Antibody Fv variants against a Nocardia RES domain-containing protein

The target is a RES domain-containing protein from Nocardia: MSFRALGFLRTEMSHLHQEWDAAQIRCLARRLGYTLSETAAFGDRTDNPVQFLIGAAITHDAEAVIVPSLEHFPDGIVPAELVQVTDVITVRPERTYARRPLGEPRGAGDAN

The starting Fv, numbered sequentially along each chain, is: VH: QVQLQESGPGLVKPSETLSLTCTVSGFSRRGFRIHWVRQAPGKGLEWLGVIRSDESTDYNTPFTSRLTISVDTSKNQFSLKLSSVTAADTAVYYCARDRVASLSHWGQGTLVTVSS VL: EIVLTQSPDFQSVTPKEKVTITCRASQSVGNSVHWYQQKPDQSPKLLIKHASYLQSGIPSRFSGSGSGTDFTLTINSLEAEDAATYYCQQLTQYPPTFGQGTKLEIK

Co-folded model of the target and the binder:
Amino acid sequence: MSFRALGFLRTEMSHLHQEWDAAQIRCLARRLGYTLSETAAFGDRTDNPVQFLIGAAITHDAEAVIVPSLEHFPDGIVPAELVQVTDVITVRPERTYARRPLGEPRGAGDAN
Amino acid sequence: QVQLQESGPGLVKPSETLSLTCTVSGFSRRGFRIHWVRQAPGKGLEWLGVIRSDESTDYNTPFTSRLTISVDTSKNQFSLKLSSVTAADTAVYYCARDRVASLSHWGQGTLVTVSS
Amino acid sequence: EIVLTQSPDFQSVTPKEKVTITCRASQSVGNSVHWYQQKPDQSPKLLIKHASYLQSGIPSRFSGSGSGTDFTLTINSLEAEDAATYYCQQLTQYPPTFGQGTKLEIK
Repeated sequence: MSFRALGFLRTEMSHLHQEWDAAQIRCLARRLGYTLSETAAFGDRTDNPVQFLIGAAITHDAEAVIVPSLEHFPDGIVPAELVQVTDVITVRPERTYARRPLGEPRGAGDAN
Repeated sequence: QVQLQESGPGLVKPSETLSLTCTVSGFSRRGFRIHWVRQAPGKGLEWLGVIRSDESTDYNTPFTSRLTISVDTSKNQFSLKLSSVTAADTAVYYCARDRVASLSHWGQGTLVTVSS
Repeated sequence: EIVLTQSPDFQSVTPKEKVTITCRASQSVGNSVHWYQQKPDQSPKLLIKHASYLQSGIPSRFSGSGSGTDFTLTINSLEAEDAATYYCQQLTQYPPTFGQGTKLEIK
């Protein structure tokens, strides 16, 4: 049994390279050892795609959500409510935002 | 199917270090989060800490000076070390896998008794 | 720290009855409350995640509801095998905390 992930992109942000962005999400998922359940592509006027992602992640037991870049999220930042539930992984640049509950203190073994 | 199994000594002397291992089978490597939770006899559940796939950790406040959680990824083995134990540390110790912020899979638990 | 208070602490119930267990959080946790079942000498088992999502392999007689501070676990037709201690848990804020537990016994 492998670890599951969801892909996410906004069609208005991907424009003419949507299939390339979706392929990059699949490639990254495979390289990191995730089974990609699906990639959700949202068009314009989609209300609250972050709440959809949260529900989908819970339903699929997804360990991570993989996106082309942070600009695909509202406000261009990692949504706090999403990263409480899953890791968030960007393709460009390749980066993992590890899941953390709100108000979580820094770990004792790696305090700064 | 993911399975977790705790192992370690059942008896530890006061002031010594409690050392436990959690072996995870059915695990494909990246994306893991492993929590440690304990339960004193007849009592409720107490969260101890977590280790993530980037090896970052977080510990419950009362344990920050005594607790170390680590991983050997080549063996899929997770370790817990709790130093300076007292009788209050007598408990069943569990490791558990976190998925979507819930503890979806639990080991069988191992009882550690702190006694002279 | 978020305190989770369960009610009742203990309940003796008859098979086939509907059972309701509550969990109240000291501050809002959204819908990030999880329910676990623990039978004697066994490890906890996840039943309900995120207030209302049934975990795979759990019988449909179990359900959950609630949001914010008030949450409910329901067993619609109690089976003898459901005798156990039930815990709620939150992981929205550090440290993760559990409720004190609710023990169900069969009459």

All structures and binding effects described here are predicted, and none has been measured.

In round 1, VH S28N/G31E leaves predicted binding essentially unchanged. In CDR-H1, N28 rests against target F3, which serine only grazed, but E31 brings a negative charge near target D87. VH R30 also loses contact with target L32, and VH R97 with target F3. The gain and losses may offset each other, and the starting design is retained.

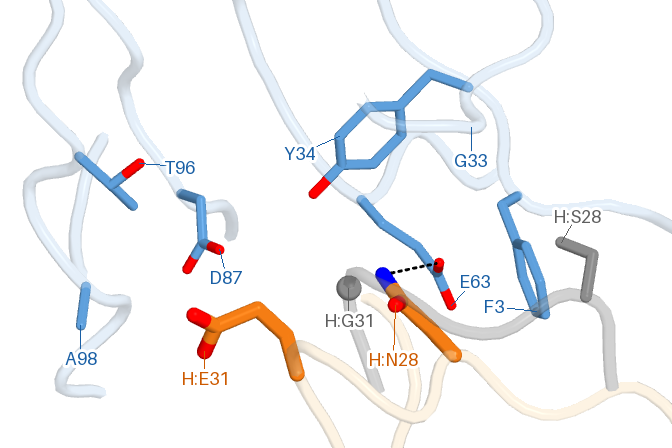
VH S28N/G31E near target F3, Y34, E63 and D87, with old side chains in gray, new ones in orange and target residues in blue. The close-ups each come from a single predicted structure, whose polar contacts are dashed; only those that persist from model to model count as bonds in the text.

Round 2 combines VH D98W with VL L91F and is expected to reduce affinity sharply. VH D98, in CDR-H3, forms a salt bridge with target R99, while VL L91, in CDR-L3, lightly touches target R99 and P101. The variant cannot be placed reliably on the target and is set aside. Lost charge pairing and aromatic crowding are both plausible causes, but the two substitutions are not separated.

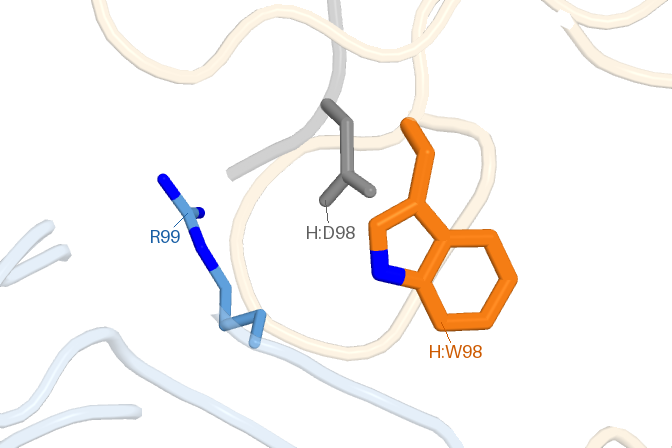
VH D98W beside target R99.

Round 3 tests VH A101Y, and predicted binding is greatly reduced. This CDR-H3 alanine sits just within reach of target Q84, V85 and R99. No dependable complex emerges with tyrosine, possibly because the space cannot hold a large ring. Alanine stays.

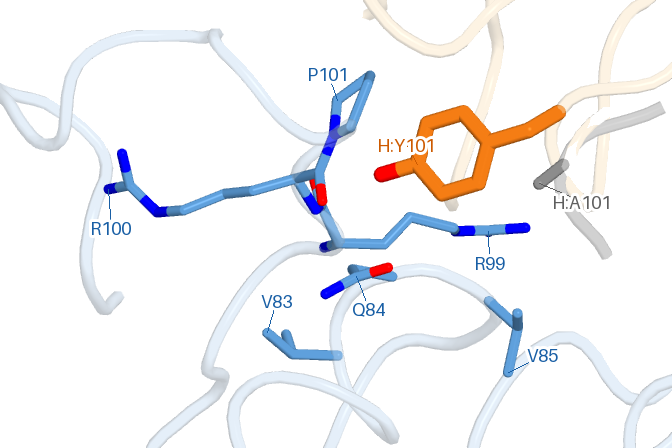
VH A101Y with target Q84, V85, R99 and their neighbors.

In round 4, VH D58N is predicted to boost binding. The CDR-H2 aspartate hydrogen-bonds to the backbone of target G107 but lies close to the like charge of target E104. Asparagine is similar in size but neutral, and makes no consistent target contact in this model. Relief of repulsion therefore seems to outweigh the lost hydrogen bond. This variant becomes the best design so far.

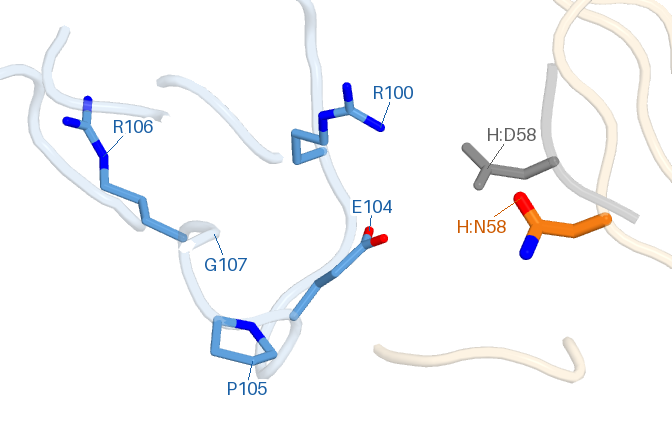
VH D58N near target E104, P105, R106 and G107.

Round 5 introduces VL H50G, which is predicted to diminish binding severely. The CDR-L2 histidine lies against I58 in a target helix, and the glycine variant has no reliable bound arrangement. Glycine removes the ring that covers this hydrophobic residue and may also loosen the loop, so histidine is kept.

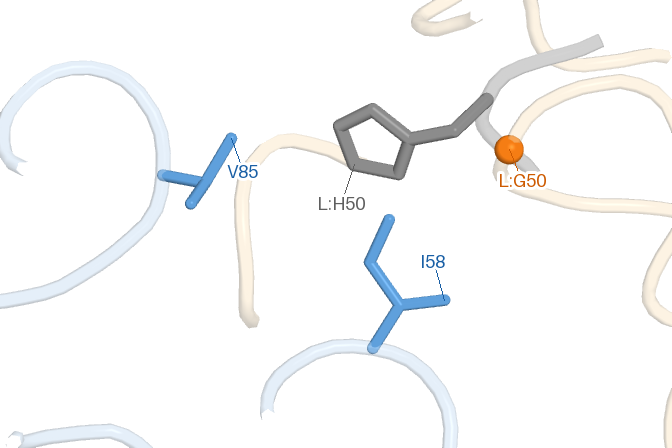
VL H50G with target I58 and V85.

With VH R99Y and VL K49H in round 6, predicted binding is strongly reduced. In the best design so far, VH R99 in CDR-H3 forms a salt bridge with target E63 and contacts target D61, hydrogen-bonding to its backbone, although it lies near the positive target R4. The framework residue VL K49 pairs with target D61 and engages target I58 through packing and a backbone hydrogen bond. The variant's position on the target is uncertain, perhaps because this acidic patch loses both of these positive partners. Neither substitution is kept.

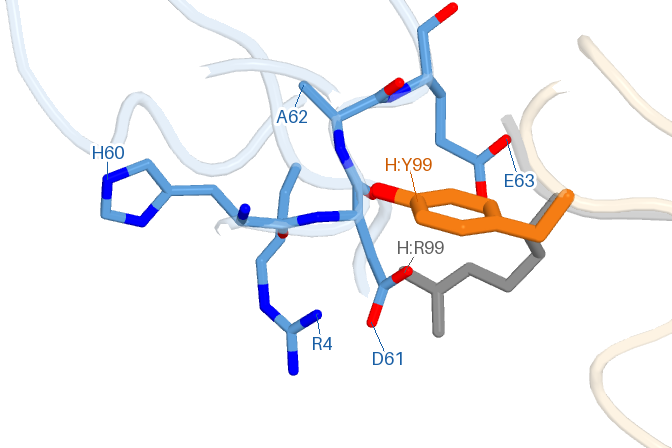
VH R99Y, laid onto the earlier design's pose, near target R4, D61 and E63.

In round 7, VH D98N is expected to reduce affinity greatly. Asparagine preserves the approximate shape of aspartate but cannot form its salt bridge with target R99, and the variant yields no trustworthy complex. The same exchange was favored at VH 58, beside a target acid. Here the partner is basic, which suggests that the negative charge itself matters, and aspartate is retained.

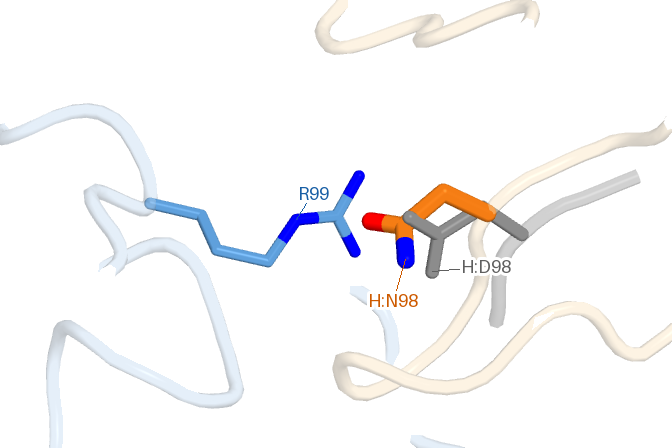
VH D98N beside target R99.

Round 8 pairs VH R99Y with VL Y53N, and predicted binding falls far below that of the best design so far. The arginine that engages target D61 and E63 is removed along with a CDR-L2 ring that covers target G55 and I58. Without a well-defined complex, the loss cannot be assigned to either charge or packing. The pair is dropped.

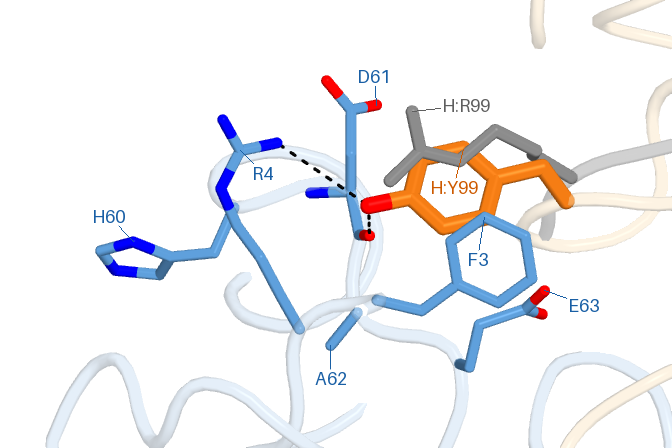
VH R99Y with target F3, R4, D61 and E63.

In round 9, VH S28L with VL A51T is expected to enhance affinity. In the best design so far, VH S28 rests against target F3, whereas leucine only brushes target M1. VL position 51, in CDR-L2, has no persistent target contact as either alanine or threonine. The contacts do not explain the gain, and neither substitution can be credited alone. Both are carried forward.

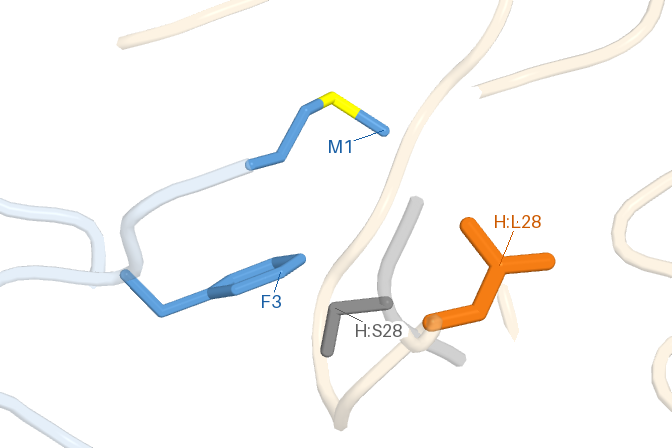
VH S28L near target M1 and F3.

Round 10 tests VL K49F and is predicted to diminish binding sharply. Phenylalanine could in principle lie against target I58, but its side chain can reproduce neither the lysine's hydrogen bond to that backbone nor its salt bridge with target D61. No reliable binding mode is found, suggesting that these polar contacts are important. Lysine remains.

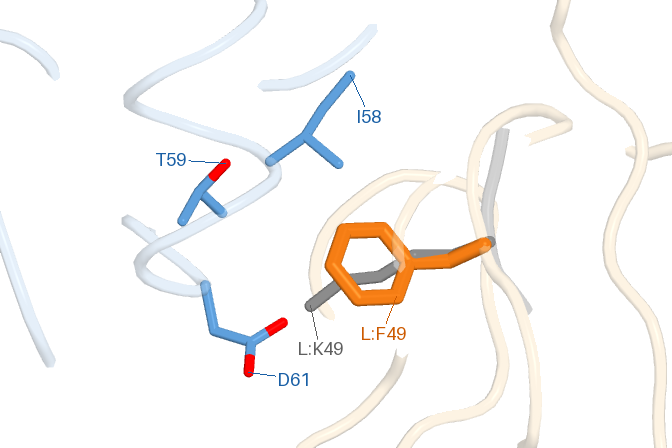
VL K49F, laid onto the earlier design's pose, beside target I58, T59 and D61.

After VH R29T in round 11, predicted binding is about the same. Either side chain at this CDR-H1 position sits against target F3, so that contact does not appear to need a positive charge. VH F32 also gains contact with target F3, without evident benefit. The substitution is not adopted.

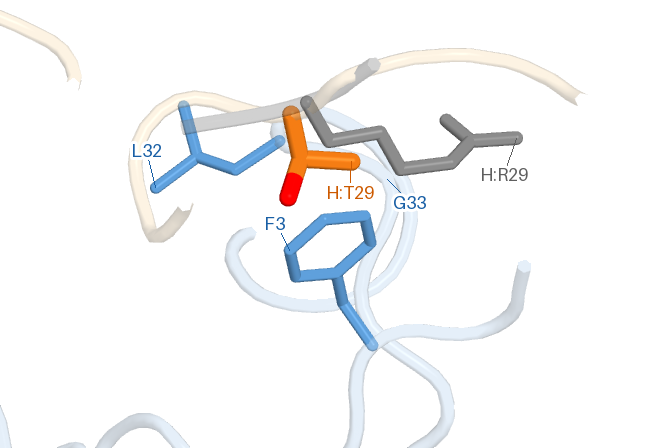
VH R29T with target F3, L32 and G33.

Round 12 introduces VH R52F/R99Y, which is expected to reduce affinity by a wide margin. VH R52, in CDR-H2, lies against target E104 and forms a salt bridge with it, while VH R99 pairs with target E63. Neutral aromatic rings can maintain neither bridge, and the variant, which cannot be positioned with confidence, is discarded. Every variant containing VH R99Y fares poorly, but each carries a second substitution, so its own cost remains an inference.

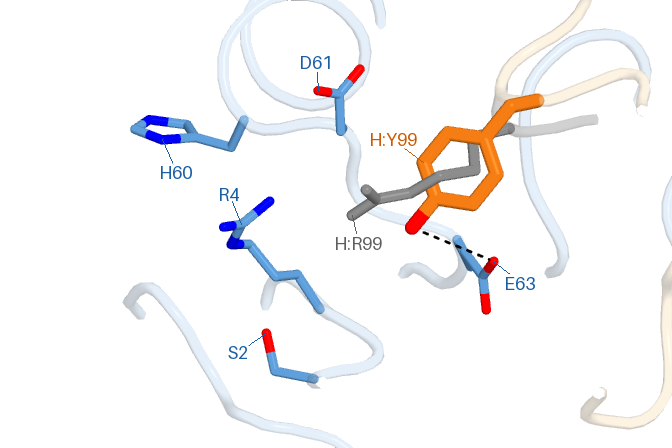
VH R99Y near target S2, R4, D61 and E63.

In round 13, VH T57Q with VL Y94Q has little effect on predicted binding. VH T57, in CDR-H2, only skims target A108 and D110, and glutamine makes no lasting contact there. In CDR-L3, VL Q94 keeps the tyrosine's hydrogen bond and packing with target E104 but loses target P105. The preserved E104 contact may explain the tolerance. The best design so far stands.

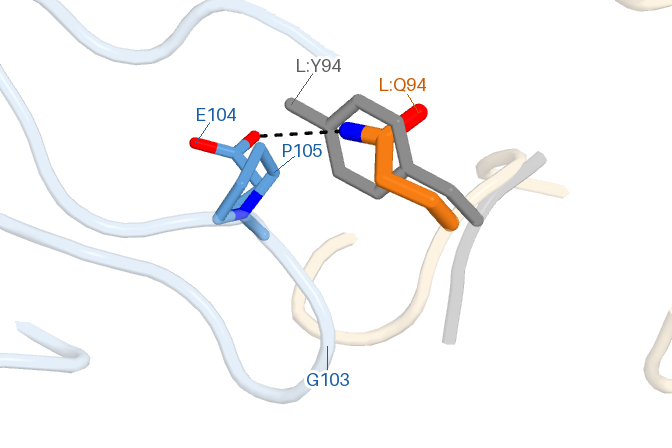
VL Y94Q beside target G103, E104 and P105.

Round 14 tests VH D98E, and predicted binding is improved. Glutamate keeps the salt bridge with target R99, and its extra methylene may allow a better geometry. This fits the large losses in the variants with neutral asparagine or tryptophan here. Nearby, VH R99 exchanges its backbone hydrogen bond to target D61 for a salt bridge, while VL Y94 loses its hydrogen bond to target E104, so wider adjustments may contribute. The substitution is carried forward.

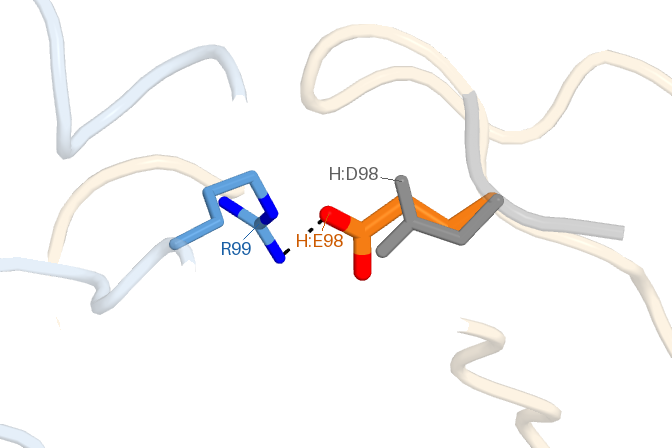
VH D98E beside target R99.

In round 15, VH F32W/S56R is predicted to boost binding. In CDR-H2, S56 scarcely reaches target D110, whereas arginine forms a salt bridge with it and lies along both D110 and target R106, despite the latter's like charge. VH position 32, in CDR-H1, has no stable target contact before or after. Elsewhere, VH R30 gains contact with target F3, VH R52 hydrogen-bonds to the target R106 backbone, and VH R99 reverts from a salt bridge to a backbone hydrogen bond with target D61. The new bridge to D110 is a plausible source of the gain, although an indirect effect of tryptophan cannot be excluded. Both substitutions are kept.

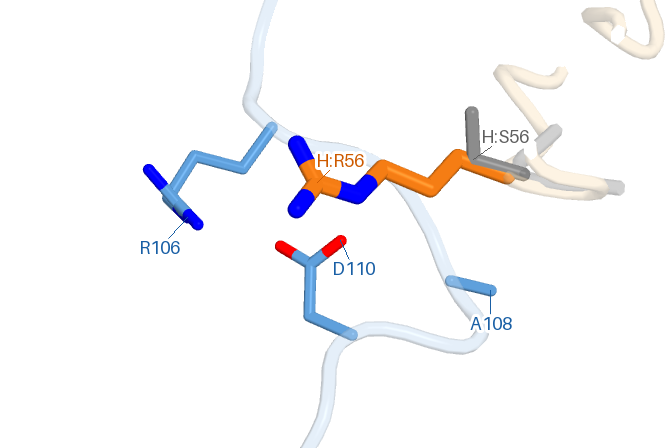
VH S56R with target R106, A108 and D110.

The best design overall carries VH S28L/F32W/S56R/D58N/D98E and VL A51T. Its interface is modelled with confidence, and its predicted binding is greatly improved over the start. Its sequence is: VH: QVQLQESGPGLVKPSETLSLTCTVSGFLRRGWRIHWVRQAPGKGLEWLGVIRSDERTNYNTPFTSRLTISVDTSKNQFSLKLSSVTAADTAVYYCARERVASLSHWGQGTLVTVSS VL: EIVLTQSPDFQSVTPKEKVTITCRASQSVGNSVHWYQQKPDQSPKLLIKHTSYLQSGIPSRFSGSGSGTDFTLTINSLEAEDAATYYCQQLTQYPPTFGQGTKLEIK

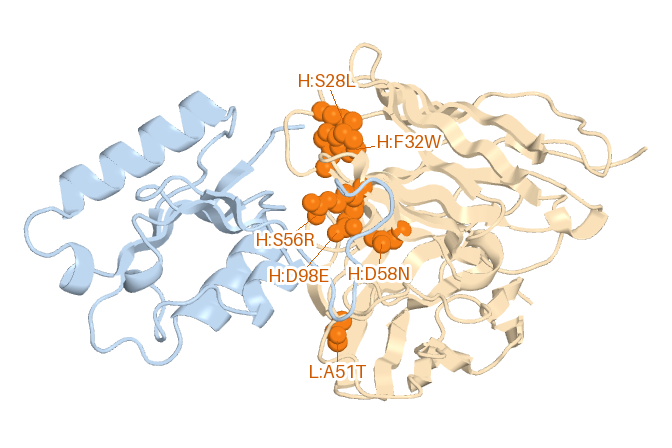
The whole final complex, with the target in pale blue, the binder in pale orange and side chains that differ from the start as orange spheres.

Against this target, the predictions favor charges matched to each local patch. Target R99 calls for an acid at VH 98, with glutamate preferred to aspartate. Target D61 and E63 are met by VL K49, VH R97 and VH R99. Along the target loop from E104 to D110, the favored design places arginines at VH 33, 52 and 56 and a neutral asparagine at VH 58. The evidence is most direct for VH 58, VH 98 and VL 49, where single substitutions isolate the effect.

The predictions also favor keeping target I58 covered by the rings of VL H50 and Y53 and by hydrophobic VH V100, with a small residue at VH 101. VH 29, VH 57 and VL 94 appear more tolerant. They argue against an acid at VH 58, a neutral residue at VH 98, glycine at VL 50, a bulky ring at VH 101, and aromatic replacements for the salt-bridging side chains.